The target is a 4a-hydroxytetrahydrobiopterin dehydratase from Streptomycetaceae. Its binding site consists of one face of a helix, the exposed edge of a neighbouring strand and the adjoining loops.

Target sequence: MRDRPLDEDAVTQALTTLPGWSRTGDALTAEYRGDRARAVELYASIAALEDSADHHATVEITYNRVGFTLSTHDSGDRITWRDTDLAHRLGETCAAHGFTPRPPARGGTL

Starting minibinder, 73 residues: GFPFRPGGENLKIKILFGKNDKEDLEFLERFVDVLRELKKNSKYVIPRSIEIDEKLFKKHEKLIKKLIKKLKQ

Folding the sequences together gives this model.
Amino acid sequence: MRDRPLDEDAVTQALTTLPGWSRTGDALTAEYRGDRARAVELYASIAALEDSADHHATVEITYNRVGFTLSTHDSGDRITWRDTDLAHRLGETCAAHGFTPRPPARGGTL
Amino acid sequence: GFPFRPGGENLKIKILFGKNDKEDLEFLERFVDVLRELKKNSKYVIPRSIEIDEKLFKKHEKLIKKLIKKLKQ
């Protein structure tokens, strides 16, 4: 059942605990920023995390920014609990490397 | 387990120029070196794309192509 697409309310609830993450279409997205000099080691940690979780985000590395797009391919590119789980773990890994999420577009800190 | 996205779609690298060509090229070289190391233990770290600033690429085309070729081996 972890592969079932989350309904709208489940996604909204999951996002309340994922600062910096938002829904973009049928995916979860976020952008983290830190020191460019540490971006390569951060990616090494991300790669290890994703392999151990057997779930992989699309990762975009631009200068000092690291962006994530998460969905579950086998569920028709929809958002599942595997995506929200990985998003939490990616946030922890980014924080461990000094990367912080871009603030939410509106609403301030929640 | 769950299927994952096959290699080539999990990583996009954009080398947007900074203010210093040397720093940008050193970053690319380090990233290539780290990716080659990671590739020994993971089949999902091969980048789908590497986007490089056109001005930087034109000035340093031979070096950049050499670095990218190292990654594909």

At the start, binder residues 10 to 14 formed backbone hydrogen bonds with target V59 and I61, while the binder's first helix lay across target R36, V40, Y43 and A44. All structures and outcomes here were computed, and none was tested in the laboratory.

## Trial 1: positions 31 and 34

The binder's first helix took two swaps, F to M at position 31 and V to K at position 34. F31 had rested against target V40, Y43 and I61, and V34 against V40. The result was a predicted gain, and both swaps were carried forward. M31 retained only V40, whereas K34 touched V40 and A44 and formed a salt bridge with target E41. Binder R30 also settled against V40. Lysine's long chain and charged tip probably suit this greasy patch with its acidic edge.

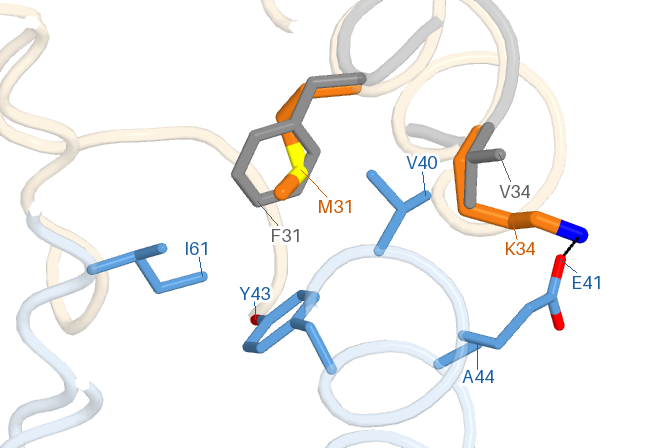
F to M at position 31 and V to K at position 34 near target V40, E41 and Y43, with old side chains gray, new ones orange and target residues blue. Throughout, dashed lines are the polar contacts of just the one model drawn; the text goes by what most predictions agree on, which may be fewer bonds.

## Trial 2: positions 27 and 30

The swaps were F to V at position 27 and R to N at position 30. Binder F27 had leaned on target R36 and V40, while R30 touched V40 and hydrogen-bonded to the backbone of target A37. A large predicted loss followed, with no reliable placement of the binder. Both replacements are shorter and may have failed to reach the target helix.

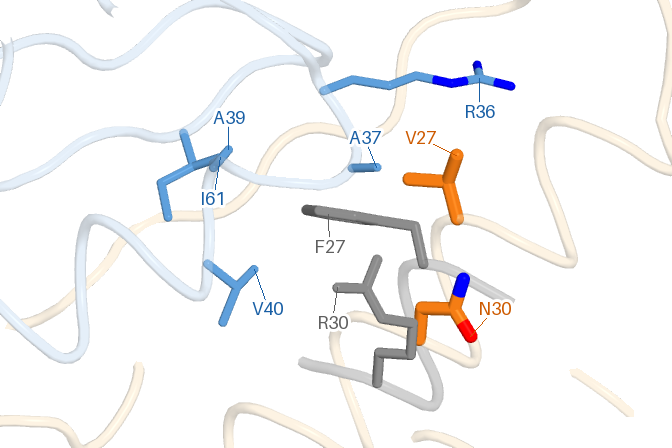
F to V at position 27 and R to N at position 30, near target R36, A37 and V40.

## Trial 3: position 27

F to M at position 27 replaced only the binder ring that covered target R36 and V40. This was far inferior by the score. M27 merely grazed target R36, A39 and V40, and binder K34 lost its salt bridge. A broad, rigid ring seems to fit here better than a flexible hydrophobic chain.

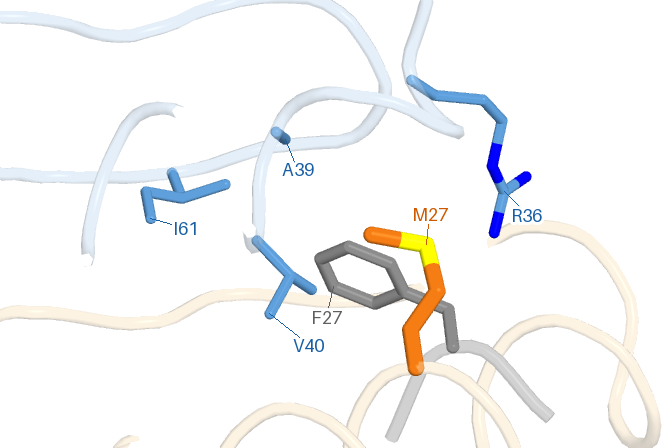
F to M at position 27, near target R36, A39 and V40.

## Trial 4: positions 18 and 42

Two binder loop residues changed, G to D at position 18 and S to K at position 42. G18 had brushed target Y63, and S42 had hydrogen-bonded to target D51. The pair was predicted to be damaging. D18 formed a salt bridge with target R36, but K42 found no lasting partner and binder Y44 left target H56. Losing serine's hydrogen bond or glycine's flexibility may have outweighed the new bridge.

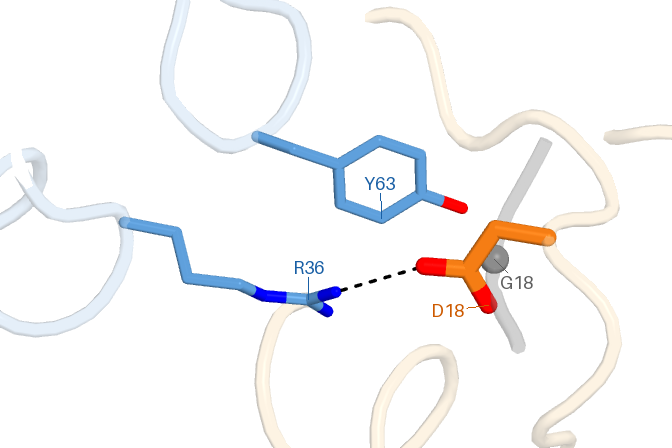
G to D at position 18, near target R36 and Y63.

## Trial 5: positions 5 and 34

R to S at position 5 came with K to V at position 34. Binder R5 had touched and hydrogen-bonded to target H73, and K34 had spanned target V40, A44 and E41. The variant was inferior by the score. S5 made no stable contact, and V34 reached only V40. Each swap removed a polar interaction, so either could have been responsible.

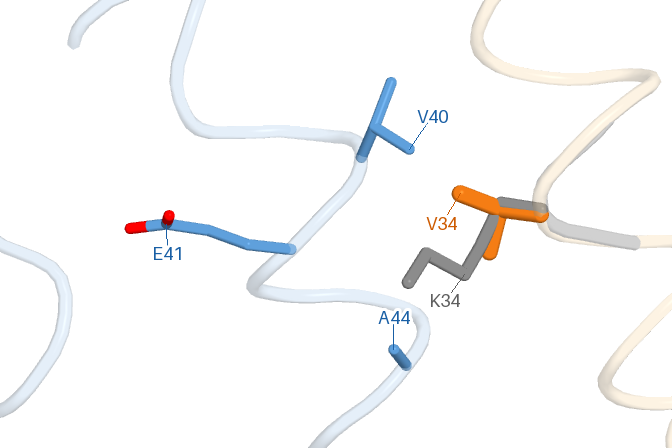
K to V at position 34, near target V40, E41 and A44.

## Trial 6: positions 10 and 27

This trial combined N to L at position 10 with F to E at position 27. Binder N10 had bonded backbone to backbone with target V59, and F27 had covered target R36 and V40. The predicted loss was large, and the binder's position became uncertain. Glutamate might complement R36, but is probably a poor cover for hydrophobic V40. The leucine's share was unknown.

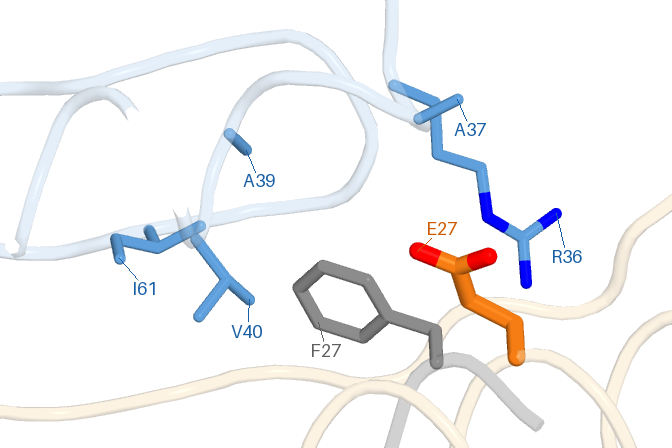
F to E at position 27, near target R36, A39 and V40.

## Trial 7: positions 12 and 38

The swaps were K to N at position 12 and L to Y at position 38. Binder K12 had paired with the backbone of target V59 and I61 and lain against E60; L38 had touched target Y43 and A44. Together they were predicted to be very damaging. N12 only skimmed the target strand, while Y38 shifted to target A47 and A48, hydrogen-bonding to the A47 backbone. Weakened strand pairing was a plausible cause.

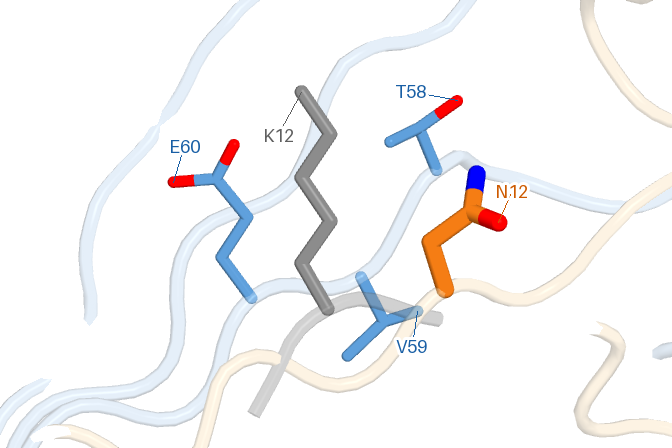
K to N at position 12, near target T58, V59 and E60.

## Trial 8: positions 2 and 30

F to L at position 2 accompanied R to L at position 30. Binder F2 had touched target D54, and R30 had engaged target V40 and the A37 backbone. By the score, this design was far inferior. L2 met target H73, and L30 hardly reached V40. A leucine side chain cannot supply arginine's hydrogen bond, which may explain part of the drop.

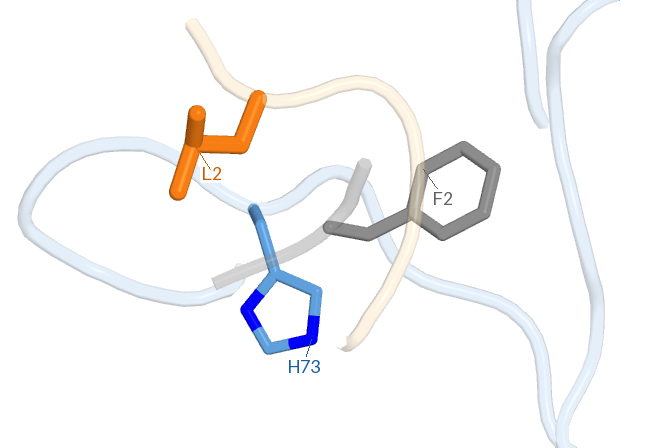
F to L at position 2 near target H73, with the old binder overlaid on the new pose.

## Trial 9: positions 16 and 34

L to P at position 16 was paired with K to V at position 34. Binder L16 had grazed target Y63, and K34 had formed the salt bridge with target E41. The outcome was a large predicted loss. P16 touched target T62 and Y63 and made a backbone hydrogen bond to Y63, but V34 kept only V40. As in trial 5, the missing bridge was a suspect, though proline may also have strained the loop.

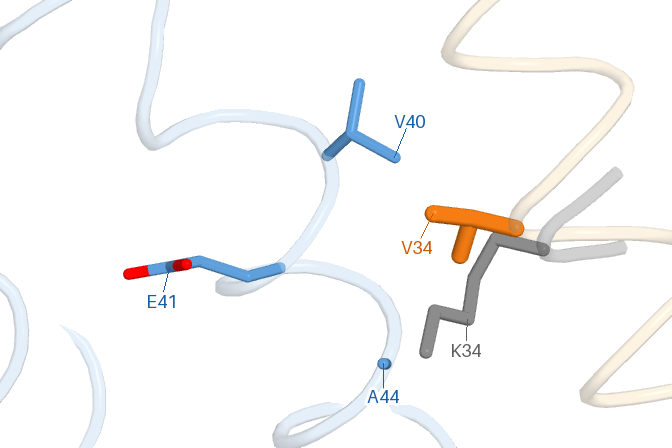
K to V at position 34, beside target V40, E41 and A44.

## Trial 10: position 11

L to P at position 11 altered a binder strand residue nestled against target Y43, V59 and I61. The swap was predicted to be damaging. P11 kept Y43 and V59 but lost I61, and binder N10 lost its backbone bond to V59. Proline, which constrains the backbone, probably distorted the paired strand.

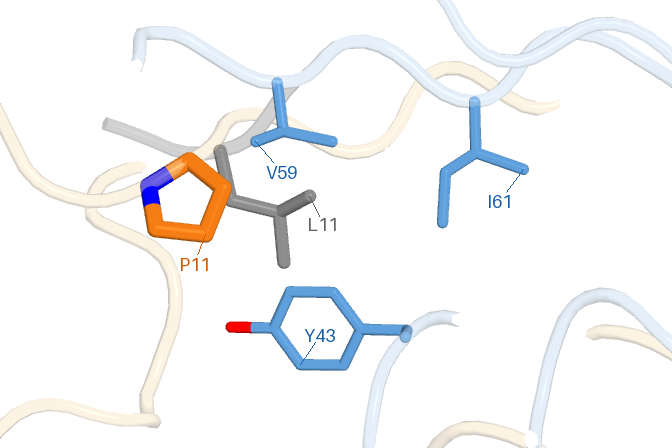
L to P at position 11, near target Y43, V59 and I61.

## Trial 11: position 31

M to V at position 31 shortened a binder side chain that touched target V40. A large loss was predicted. V31 still touched V40, but neighbouring R30 lost its hold on target A37 and V40. Valine branches close to the backbone and may have unsettled the helix or its seating.

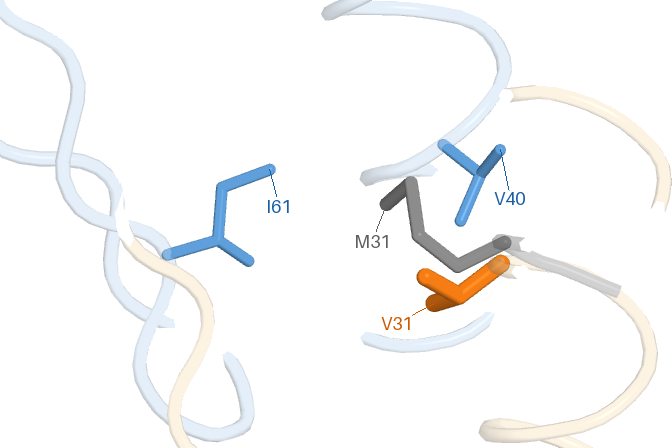
M to V at position 31, near target V40 and I61.

## Trial 12: position 2

F to K at position 2 replaced the binder ring beside target D54. It was predicted to be tolerated, with about the same score, and was not kept. K2 only brushed target H73 and D74, suggesting that the ring's contact had mattered little.

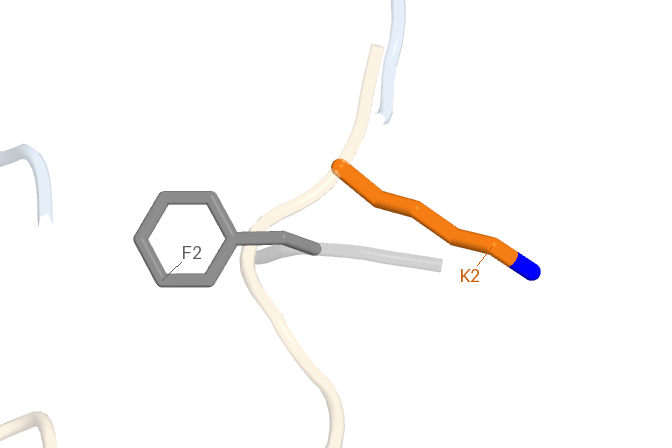
F to K at position 2, with the old binder overlaid on the new pose.

## Trial 13: positions 38 and 42

The swaps were L to I at position 38 and S to D at position 42. Binder L38 had rested on target Y43 and A44, and S42 had hydrogen-bonded to target D51. The variant proved far inferior by the score. I38 kept both contacts and added target A47, but D42 sat close to D51, and binder Y44 left target H56. Repulsion between the aspartates was the likeliest reason.

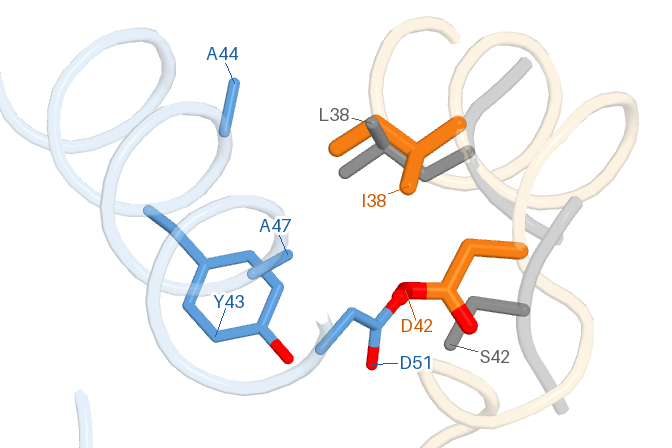
L to I at position 38 and S to D at position 42, near target Y43, A44, A47 and D51.

## Trial 14: position 17

F to L at position 17 changed a binder loop residue in faint contact with target R65. It was predicted to be advantageous and joined the best design so far. L17 had no lasting target contact, so the contacts did not explain the gain.

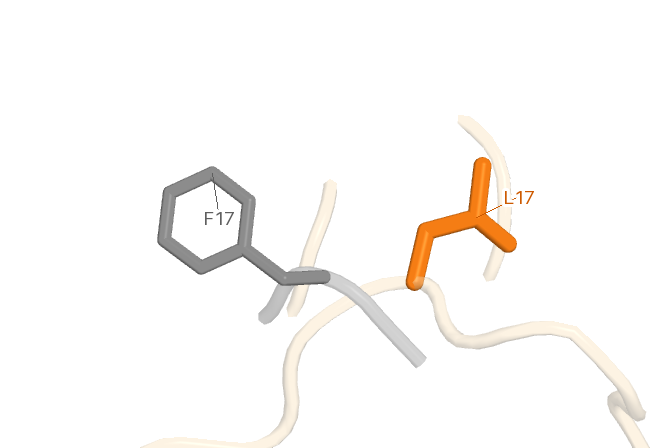
F to L at position 17, with the old binder overlaid on the new pose.

## Trial 15: positions 16 and 18

L to T at position 16 came with G to D at position 18. Binder L16 now touched target T62 and hydrogen-bonded through its backbone to target Y63; G18 had no regular partner. A large predicted loss resulted. T16 kept the hydrogen bond, both new residues touched Y63, and D18 formed a salt bridge with target R36. The contacts offered no clear cause, but as in trial 4, the loop may have needed its glycine.

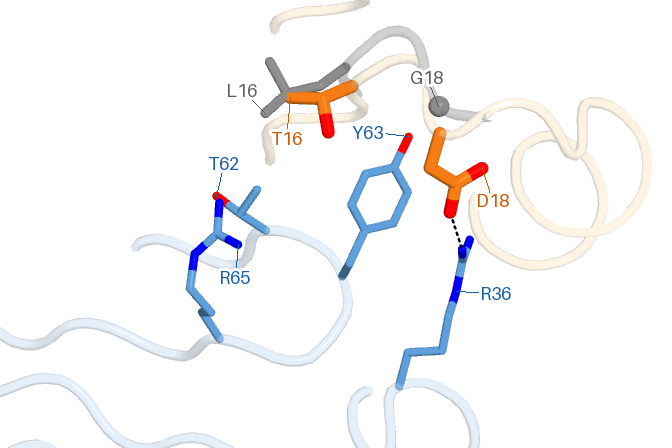
L to T at position 16 and G to D at position 18, near target R36, T62 and Y63.

## Trial 16: positions 11 and 43

This trial joined L to P at position 11 with K to Y at position 43. Binder L11 had touched target Y43, V59 and I61, while binder K43 had no stable contact. The combination was predicted to be highly damaging. The binder shifted, its new tyrosine met target A48 and D51, and P11 retained only target Y43. Binder N10 again lost its backbone bond, consistent with proline disturbing the strand.

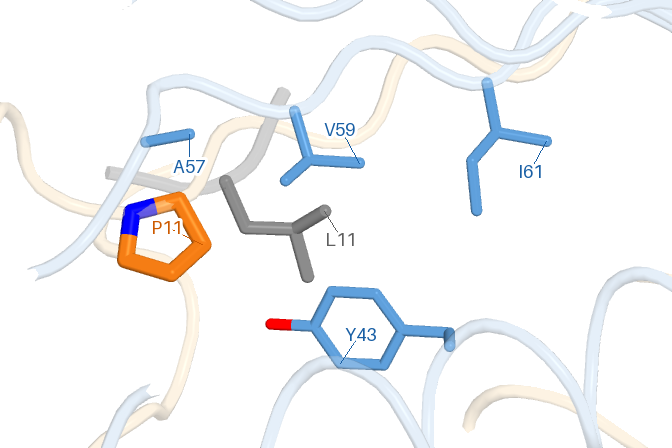
L to P at position 11, near target Y43, A57, V59 and I61.

## Trial 17: positions 16 and 29

L to T at position 16 was combined with E to K at position 29. Binder L16 had contacted target T62 and Y63, whereas E29, in the first helix, had no persistent target partner. The predicted gain was large, and both swaps were kept. T16 only grazed target R36, T62 and Y63, and K29 made no lasting contact. The contacts did not account for the gain, and neither swap was tried alone. Still, the result cast further suspicion on D18 in trial 15.

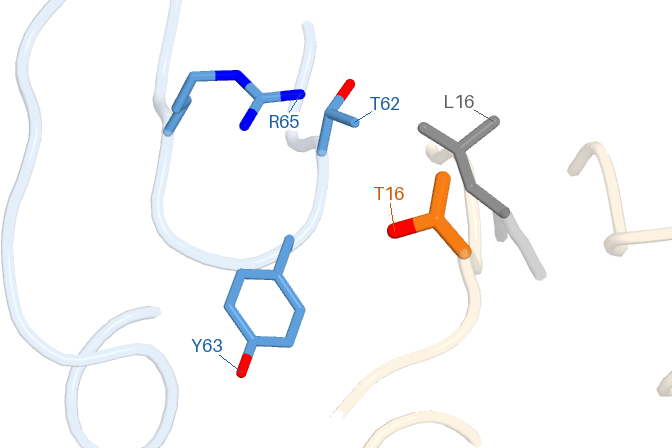
L to T at position 16, near target T62, Y63 and R65.

## Trial 18: positions 14 and 27

The swaps were K to F at position 14 and F to K at position 27. Binder K14 had touched target T62, formed a salt bridge with E60 and paired with the I61 backbone; F27 had covered target R36, A39 and V40. The design was far inferior by the score and could not be placed reliably. F14 could not form the bridge, and K27 would probably have faced the like charge of R36.

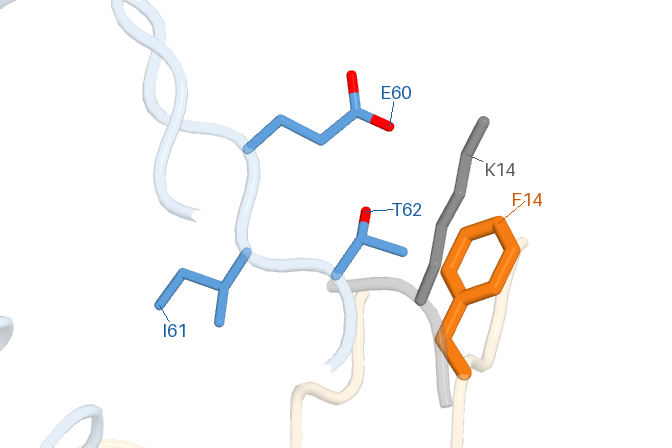
K to F at position 14 near target E60, I61 and T62, with the variant overlaid on the earlier design's pose.

## What the target wants

The best design overall came from trial 17. It was far superior to the start by the score, with a confidently predicted interface, and carried binder M31, K34, L17, T16 and K29.

Final sequence: GFPFRPGGENLKIKITLGKNDKEDLEFLKRMVDKLRELKKNSKYVIPRSIEIDEKLFKKHEKLIKKLIKKLKQ

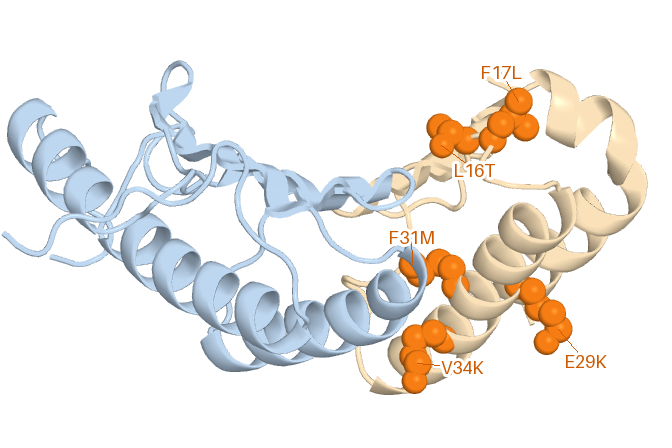
The whole final complex, with the target pale blue, the binder pale orange and side chains that differ from the start as orange spheres.

The predictions favor an intact binder strand at positions 10 to 14, paired with target V59 and I61, with leucine at 11 and lysines at 12 and 14 beside target E60. On the binder helix, they favor phenylalanine at 27 and methionine rather than valine at 31, both against target V40. Long, basic side chains appear to suit 30 and 34, reaching the target's A37 backbone and E41, although neither position was changed alone. Binder D24 paired with target R36, L35 and L38 supplied hydrophobic cover for target Y43, and a small hydrogen-bonding residue at 42 appeared to suit target D51.

The predictions argue against proline at binder position 11 and against losing the ring at 27. Less certainly, they disfavor aspartate at 18 and a charge at 42. Extra contacts did not guarantee a predicted gain, and some gains came from positions that scarcely met the target.